Side-chain replacements in a minibinder against a papain-like cysteine protease

The chemical problem at this site was one of mixed surfaces. The target, a papain-like cysteine protease family protein from Anaerotignum propionicum, presented aliphatic and aromatic side chains alongside charged groups and exposed backbone. A binder had to cover the greasy parts while accommodating polar atoms that would otherwise be content in water.

The target sequence was: SKKRGYKAKGQGTYYSYFKPQGAAYGIEITMLNSTNIYGSPASKYHDMAKEAIERGDLVIACMGKGNWTTSGHYVLWYGSEAGKVQINDPWSNKPAQTNADYNLFKSQVKFYWVVKVPDKFKEDENMKRYNTLNEIPNWAKPMVKDMQDTGCFSDKNKMDLTDDMLRAMALVTRYLVKKK

The 69-residue starting binder was: LRRVEFSLRARVRSGEDARELEGVRRRARALGDAATTSFERIRALINFMIVAEVVAQKFGDPDAEIRVR

The predicted pose of the binder on its target:
Amino acid sequence: SKKRGYKAKGQGTYYSYFKPQGAAYGIEITMLNSTNIYGSPASKYHDMAKEAIERGDLVIACMGKGNWTTSGHYVLWYGSEAGKVQINDPWSNKPAQTNADYNLFKSQVKFYWVVKVPDKFKEDENMKRYNTLNEIPNWAKPMVKDMQDTGCFSDKNKMDLTDDMLRAMALVTRYLVKKK
Amino acid sequence: LRRVEFSLRARVRSGEDARELEGVRRRARALGDAATTSFERIRALINFMIVAEVVAQKFGDPDAEIRVR
Repeated sequence: SKKRGYKAKGQGTYYSYFKPQGAAYGIEITMLNSTNIYGSPASKYHDMAKEAIERGDLVIACMGKGNWTTSGHYVLWYGSEAGKVQINDPWSNKPAQTNADYNLFKSQVKFYWVVKVPDKFKEDENMKRYNTLNEIPNWAKPMVKDMQDTGCFSDKNKMDLTDDMLRAMALVTRYLVKKK
Repeated sequence: LRRVEFSLRARVRSGEDARELEGVRRRARALGDAATTSFERIRALINFMIVAEVVAQKFGDPDAEIRVR
């Protein structure tokens, strides 16, 4: 099926852009803080956005000056691991933008929108199986490649890994480094 | 959700801007092409909405379309 095409508006109504666009596709998008055009969100909004990520929802963030932009930019926050945010940035595939420190990200956000993901779609994501290195999420690729190179997998093309397995592998790896 | 497709056209004045726009298109398309779960497809769809807004801010109003199949 075809959904309506649209053009982004660059005028003073863009804070109201995402909610109706999401609704056109049956996706609920809710702006968290609507009043902080020139300042940081109140701390409750940072907490609400982080909690949304922890429950498997998505967050659109309007970034202020810093690591992502000089004047204004939108990114998609879709996950967290080991104190880092997992970001889709239209302008960059570099880890500095896609896997930045949470506190740096938090210090530069101006506005948040929560994108509600239905629970059954979160369940499908939890069942996802990664078999090849290309399929592995970017944050885990170095770790998994190292494990492949050291012979941890009997078949590099049938690893059968889940997100939960990747998180557990990362935790154990950090533990072993800290133990010396 | 089924497959999500994205098309984007924007008027650009230089070869450098054209290269940047092509990079934006390529990254967005790769995310959509890699999406195999409903979560990943919603992620790709929301990313396309963001791309349209970002391109409008940088290059002026684009002709963008998001299709769900």

Every structure and outcome here came from computation, so each verdict reflects a modelled interface and none an experiment. The binder met the target mainly through its second helix, and each variant made a single replacement in the running best, initially the starting design.

Variant 1. The replacement p.Glu40Asp shortened a binder side chain in the second helix that formed a salt bridge with target Lys128 and lay near the like charge of Glu125. What it produced was essentially unaltered predicted binding. Aspartate kept both the salt bridge and the unfriendly neighbour, so the electrostatics probably changed little.

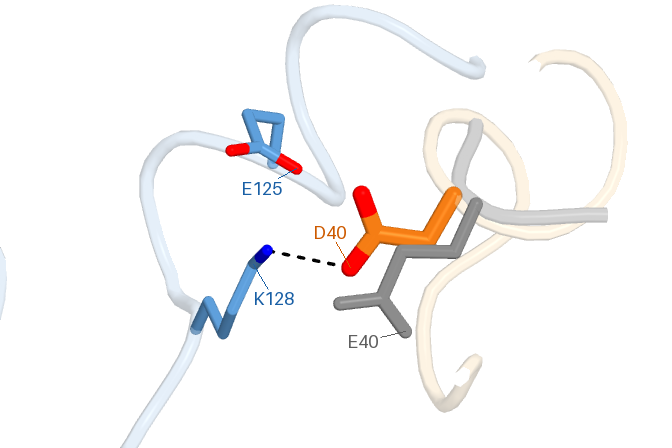
The p.Glu40Asp site is shown with target Glu125 and Lys128, the old side chain in gray, the new in orange and target residues in blue. In every panel, a dashed line is a polar contact in that particular model; only those that persist from model to model count as bonds in the text.

Variant 2. Further along that helix, p.Ala56Trp enlarged an alanine resting against target Ala8. When it was introduced into the running best, modelled binding held steady. The indole only grazed target Tyr14, apparently finding no pocket to reward its size.

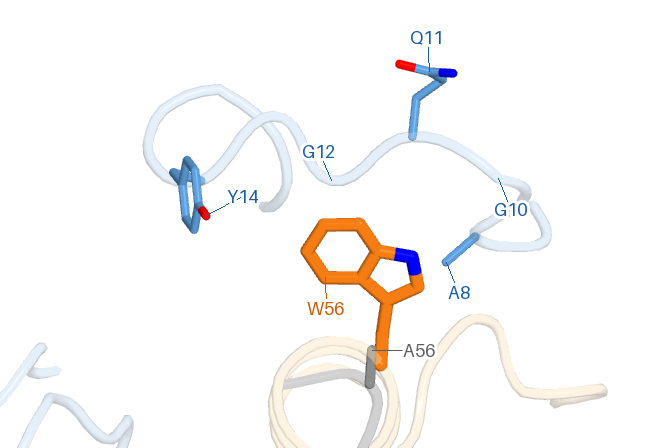
The p.Ala56Trp site is shown with target Ala8, Gly10, Gln11, Gly12 and Tyr14.

Variant 3. In the binder's first helix, p.Arg27Ser removed an arginine that hydrogen-bonded to the backbone of target Pro90 and lay against Trp91 and Asn93. At a glance, the prediction was that this hurt binding badly. Serine made no lasting contact with the target. Arginine offers a long reach and a flat, hydrogen-donating tip, and serine was presumably too short to serve this target loop.

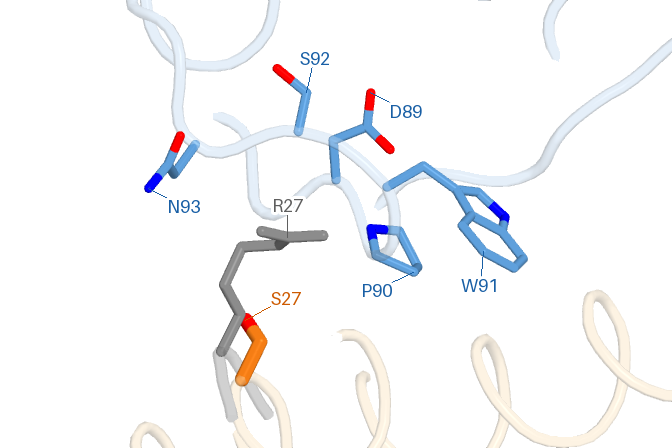
The p.Arg27Ser site is shown with target Asp89, Pro90, Trp91, Ser92 and Asn93.

Variant 4. Back in the second helix, p.Asn47Tyr replaced an asparagine that only brushed target Leu76 and Asn88. The mutant was expected to bind more avidly than the running best, and it took over that role. Tyrosine lay across target Asn88, Asp89 and Pro90, while binder Arg43 traded its hydrogen bond to Asn88 for contact with Leu58 and Leu76. The ring probably covered surface that asparagine had left unused.

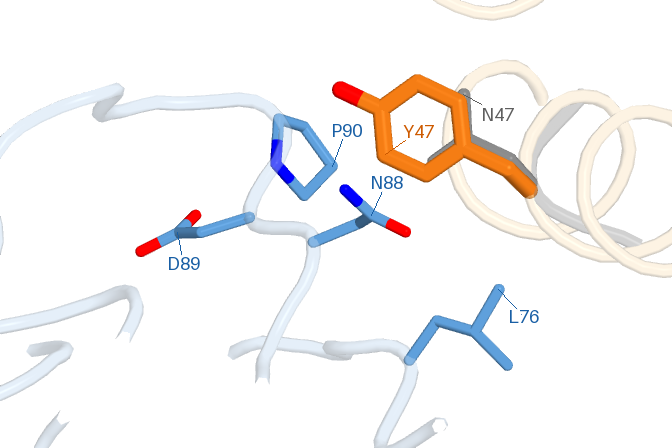
The p.Asn47Tyr site is shown with target Leu76, Asn88, Asp89 and Pro90.

Variant 5. With Tyr47 carried forward, p.Ile50Val trimmed a binder residue nestled among target Phe18, Ile60, Tyr74, Leu76 and Pro90. Probably, by the prediction, this left the binder holding on just as tightly. Valine gave up Phe18 and Leu76 but met Val75, and binder Tyr47 now reached Leu76. The neighbourhood seemed able to adjust to a slightly smaller hydrophobic side chain.

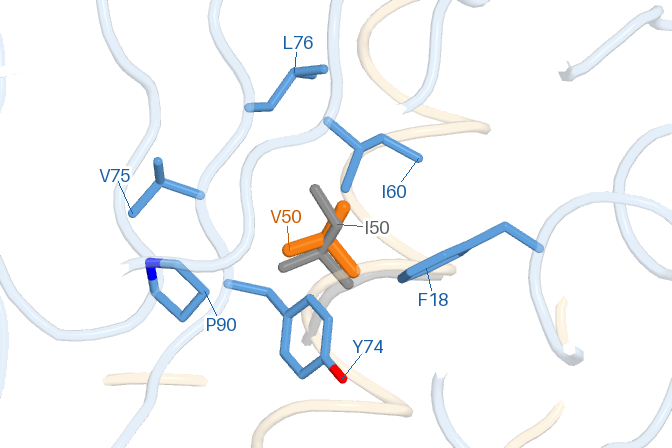
The p.Ile50Val site is shown with target Phe18, Ile60, Tyr74, Val75, Leu76 and Pro90.

Variant 6. Consider p.Met49Ile, at a binder methionine that touched target Gln21 and Tyr25 and made a backbone hydrogen bond to Tyr17. It tended to leave computed binding alone. Isoleucine preserved those interactions and added nonpolar contact with Tyr17 and Phe18, although binder Ile66 lost its backbone hydrogen bond to Tyr25. Either hydrophobic shape appeared acceptable.

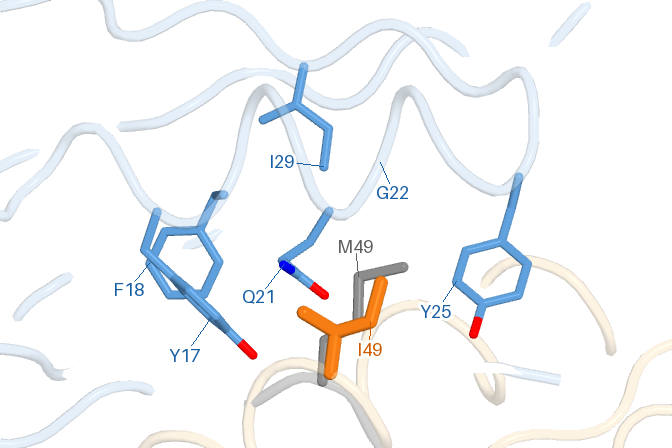
The p.Met49Ile site is shown with target Tyr17, Phe18, Gln21, Gly22, Tyr25 and Ile29.

Variant 7. The replacement p.Ile46Glu put an acid where the binder's isoleucine sat among target Ile27, Ile60, Leu76 and Val115. What it produced was far weaker predicted binding. The complex could not be modelled reliably, so no new contacts could be read from it. The likely cause was the cost of stripping water from a carboxylate and burying it among hydrocarbon side chains.

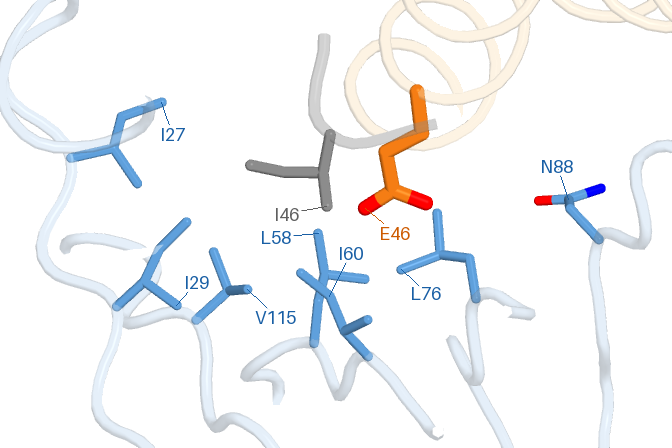
The p.Ile46Glu variant is overlaid on the earlier design's pose, with target Ile27, Ile29, Leu58, Ile60, Leu76, Asn88 and Val115.

Variant 8. In the binder's final strand, p.Arg67Gly removed a side chain that only skimmed target Ser1. When it entered the running best, predicted binding stayed about level. Glycine had no persistent partner, and although binder Asp61 gained a salt bridge to target Arg4, the arginine itself had probably contributed little.

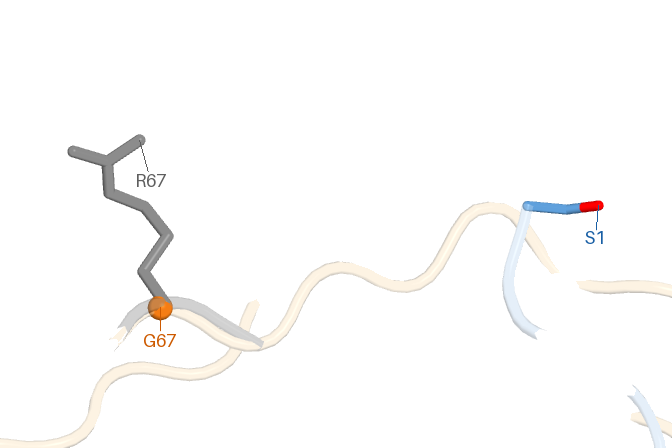
The p.Arg67Gly site is shown with target Ser1.

Variant 9. In the loop before the binder's second helix, p.Thr37Glu replaced a threonine that hydrogen-bonded to target Glu125 and touched Asp124 and Lys128. On a quick reading, the prediction was that binding suffered. Glutamate found no stable contact, and the neighbouring links from binder Thr36 and Glu40 to target Lys128 disappeared. A longer, negatively charged side chain plausibly fitted poorly beside the target's acids.

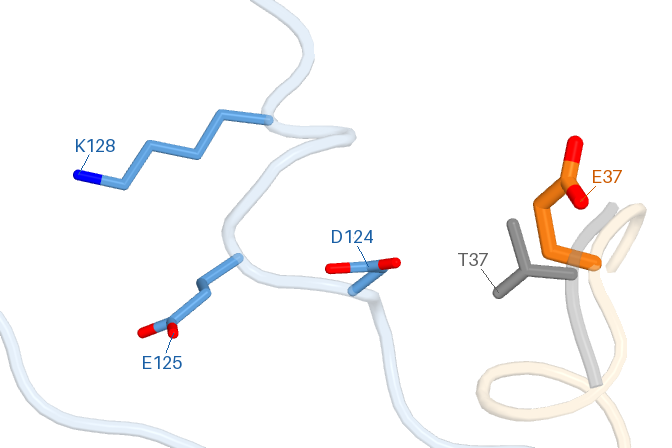
The p.Thr37Glu site is shown with target Asp124, Glu125 and Lys128.

Variant 10. In the loop after that helix, p.Asp61Pro replaced a binder aspartate in only glancing contact with target Gly5, Tyr6 and Lys7. This mutant was predicted to bind more avidly than the running best, and succeeded it. Proline made no sustained contact with the target, so the contacts did not explain the gain. Its ring restricts the backbone and may have steadied the loop, but that remained conjecture.

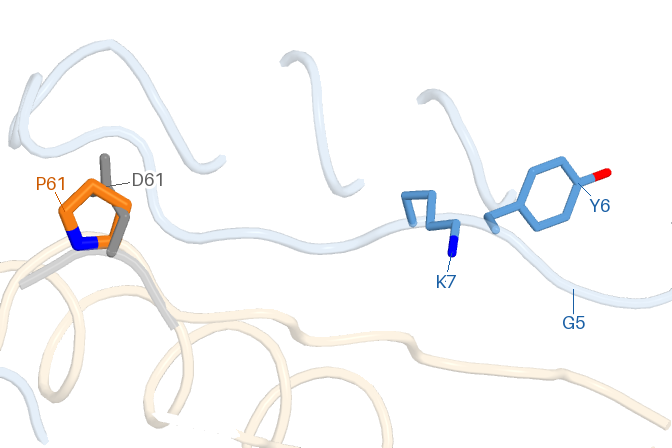
The p.Asp61Pro site is shown with target Gly5, Tyr6 and Lys7.

Variant 11. With Tyr47 and Pro61 both in place, p.Leu45Phe enlarged a second-helix leucine lying against target Tyr25 and Ile27. In all likelihood, going by the prediction, it left the binder attached less tightly. Phenylalanine kept the same partners, but the side chains of binder Met49 and Ile66 both lost touch with Tyr25. The larger ring may have crowded neighbours that shared this tyrosine.

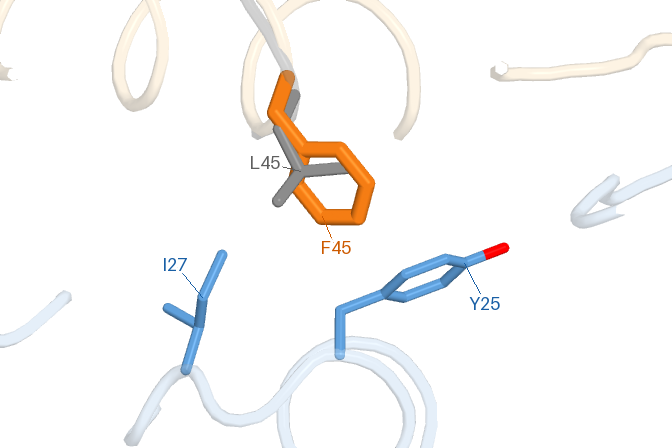
The p.Leu45Phe site is shown with target Tyr25 and Ile27.

Variant 12. Take p.Glu65His, at a glutamate in the binder's final strand that scarcely reached target Tyr6. It tended to leave modelled binding where it was. Histidine settled on no target residue, suggesting that neither charge nor shape mattered much at this peripheral position.

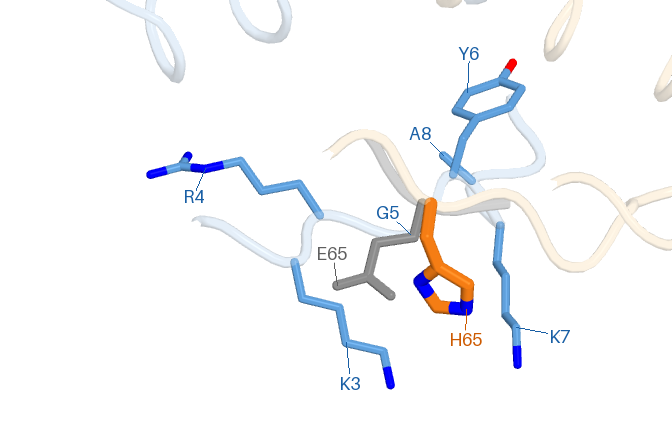
The p.Glu65His site is shown with target Lys3, Arg4, Gly5, Tyr6, Lys7 and Ala8.

Variant 13. The replacement p.Thr37Tyr returned to the binder loop threonine that hydrogen-bonded to target Glu125. What it produced was much weaker predicted binding. Tyrosine leaned on target Asp124 and Met127, and the hydrogen bond was gone. Since both an acid and a neutral aromatic had fared poorly here, the position seemed to suit a compact polar residue, and charge could not be the whole explanation.

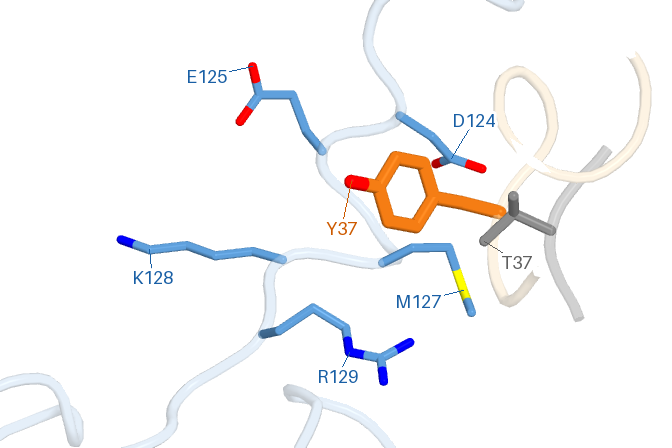
The p.Thr37Tyr site is shown with target Asp124, Glu125, Met127, Lys128 and Arg129.

Variant 14. Next door, p.Ser38Pro changed a binder serine that touched target Phe121 and hydrogen-bonded to Asp124. When it was placed in the running best, computed binding hardly moved. Proline, often comfortable at the start of a helix, kept the Phe121 contact but not the hydrogen bond. Binder Thr37 also lost its bond to Glu125, while Phe39 gained a backbone hydrogen bond with Phe121 that may have compensated. The threonine's bond was apparently not indispensable in itself.

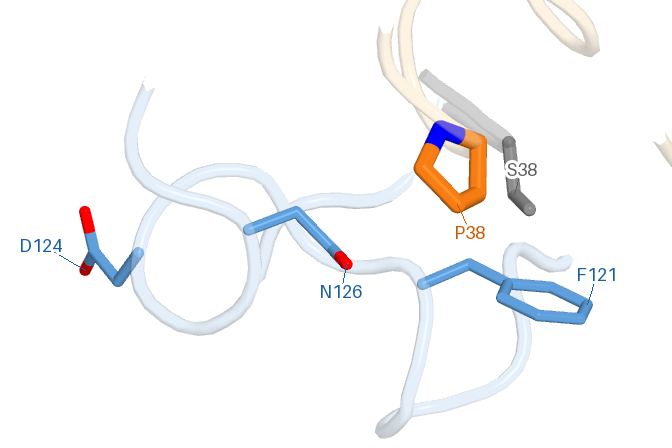
The p.Ser38Pro site is shown with target Phe121, Asp124 and Asn126.

Variant 15. The replacement p.Tyr47His shrank the binder ring that covered target Asn88, Asp89 and Pro90 and, in the running best, also hydrogen-bonded to the backbone of Asp89. At first sight, the prediction was that this harmed binding. Histidine retained Asn88 and Pro90 but lost Asp89 entirely, and binder Arg43 left Leu76 to bond with Asn88 again. Like asparagine, histidine probably lacked the reach of tyrosine's ring and hydroxyl.

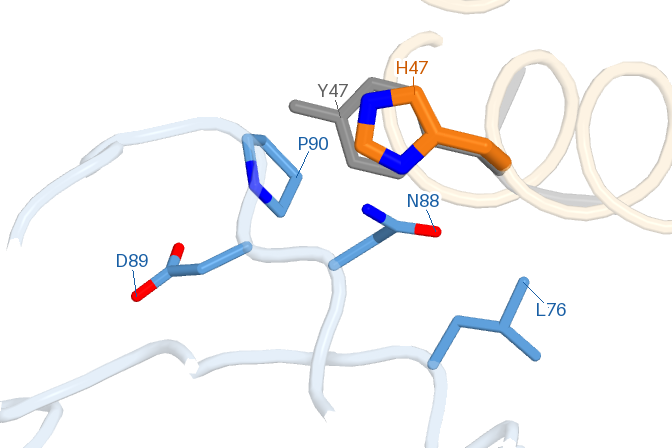
The p.Tyr47His site is shown with target Leu76, Asn88, Asp89 and Pro90.

Variant 16. Later in the second helix, p.Glu53Tyr replaced a binder glutamate lying against target Tyr17 and Tyr74. The mutant was expected to bind much as the running best did. Tyrosine kept both partners and added Tyr14, perhaps too superficially to matter. An extra aromatic contact did not guarantee a predicted gain.

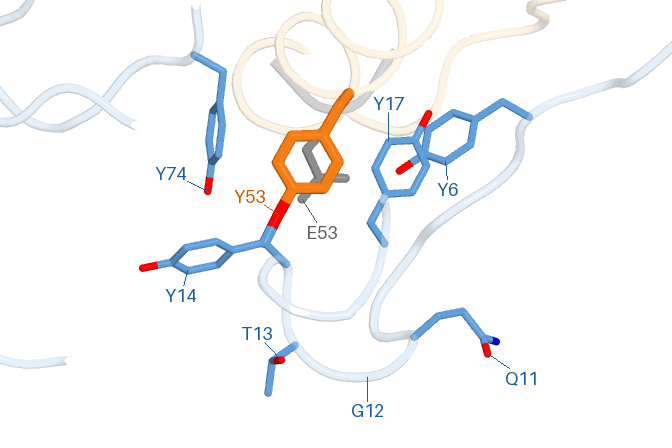
The p.Glu53Tyr site is shown with target Tyr6, Gln11, Gly12, Thr13, Tyr14, Tyr17 and Tyr74.

Variant 17. In the loop beyond, p.Pro62Val replaced a binder proline with no regular target partner. Most likely, as modelled, it left the binder holding just as tightly. Valine came only fleetingly near target Tyr6, Lys7 and Ala8, and any stiffness supplied by this proline seemed dispensable.

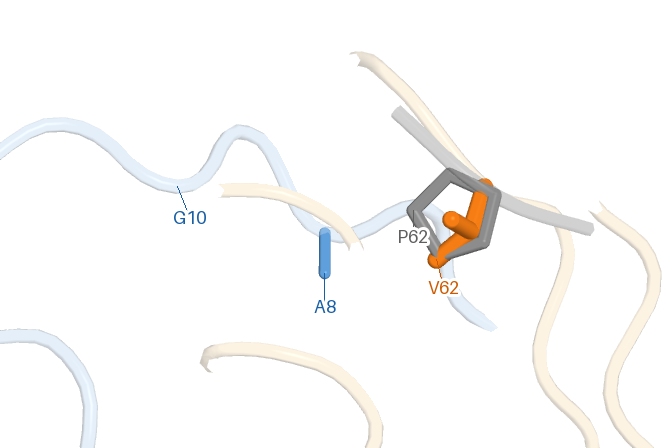
The p.Pro62Val site is shown with target Ala8 and Gly10.

Variant 18. Consider p.Val68Arg, at a valine in the binder's final strand that rested on target Tyr25. It tended to worsen predicted binding. Arginine held no consistent contact, and binder Ile66 lost its backbone hydrogen bond to Tyr25. That bond had also vanished in variant 6 without evident cost, so losing valine's nonpolar contact was the likelier cause.

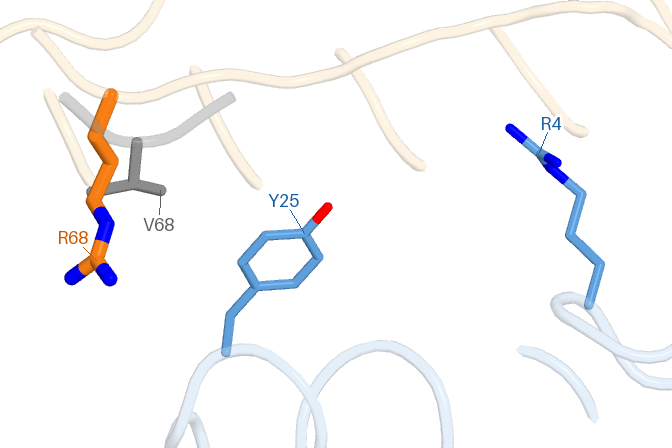
The p.Val68Arg site is shown with target Arg4 and Tyr25.

The overall best design was variant 10, carrying p.Asn47Tyr and p.Asp61Pro. Its interface was modelled with confidence, and its predicted binding was far better than that of the starting design.

Its sequence was: LRRVEFSLRARVRSGEDARELEGVRRRARALGDAATTSFERIRALIYFMIVAEVVAQKFGPPDAEIRVR

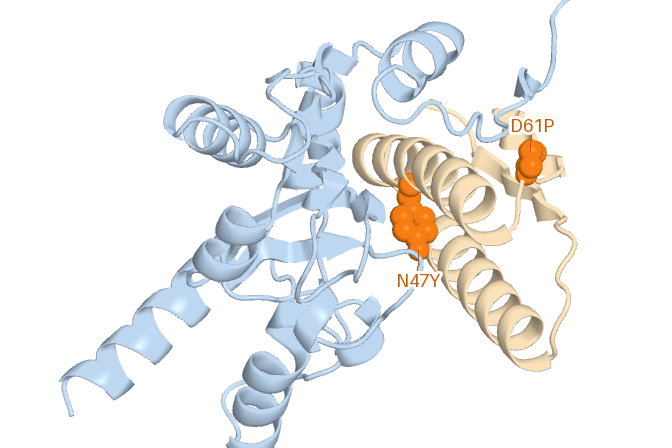
The whole final complex is shown with the target in pale blue, the binder in pale orange and the side chains that differ from the start as orange spheres.

What the predictions favored for this target was a hydrophobic helix face with well-fitted polar contacts around it. At its centre, binder position 46 needed a nonpolar side chain against target Ile27, Ile60, Leu76 and Val115, while position 50 accepted isoleucine or valine and position 49 methionine or isoleucine. Around target Tyr25, leucine was preferred at binder position 45 and valine at 68. Binder Phe39, Ile42, Arg43 and Val54 also lined the interface, but were never varied.

The target loop from Asn88 to Asn93 favored long side chains able to lie against it and hydrogen-bond to its backbone, namely the binder's Arg27 and Tyr47. Beside target Asp124 and Glu125, the predictions preferred a small polar threonine at binder position 37, and they favored proline at 61 for reasons the contacts left open.

The changes to avoid, on these predictions, were burying a charge at binder position 46, shortening Arg27 or Tyr47, putting bulk or an acid at 37, enlarging Leu45 and swapping Val68 for a long charged side chain. The replacements tried at binder positions 38, 40, 53, 56, 62, 65 and 67 made little computed difference.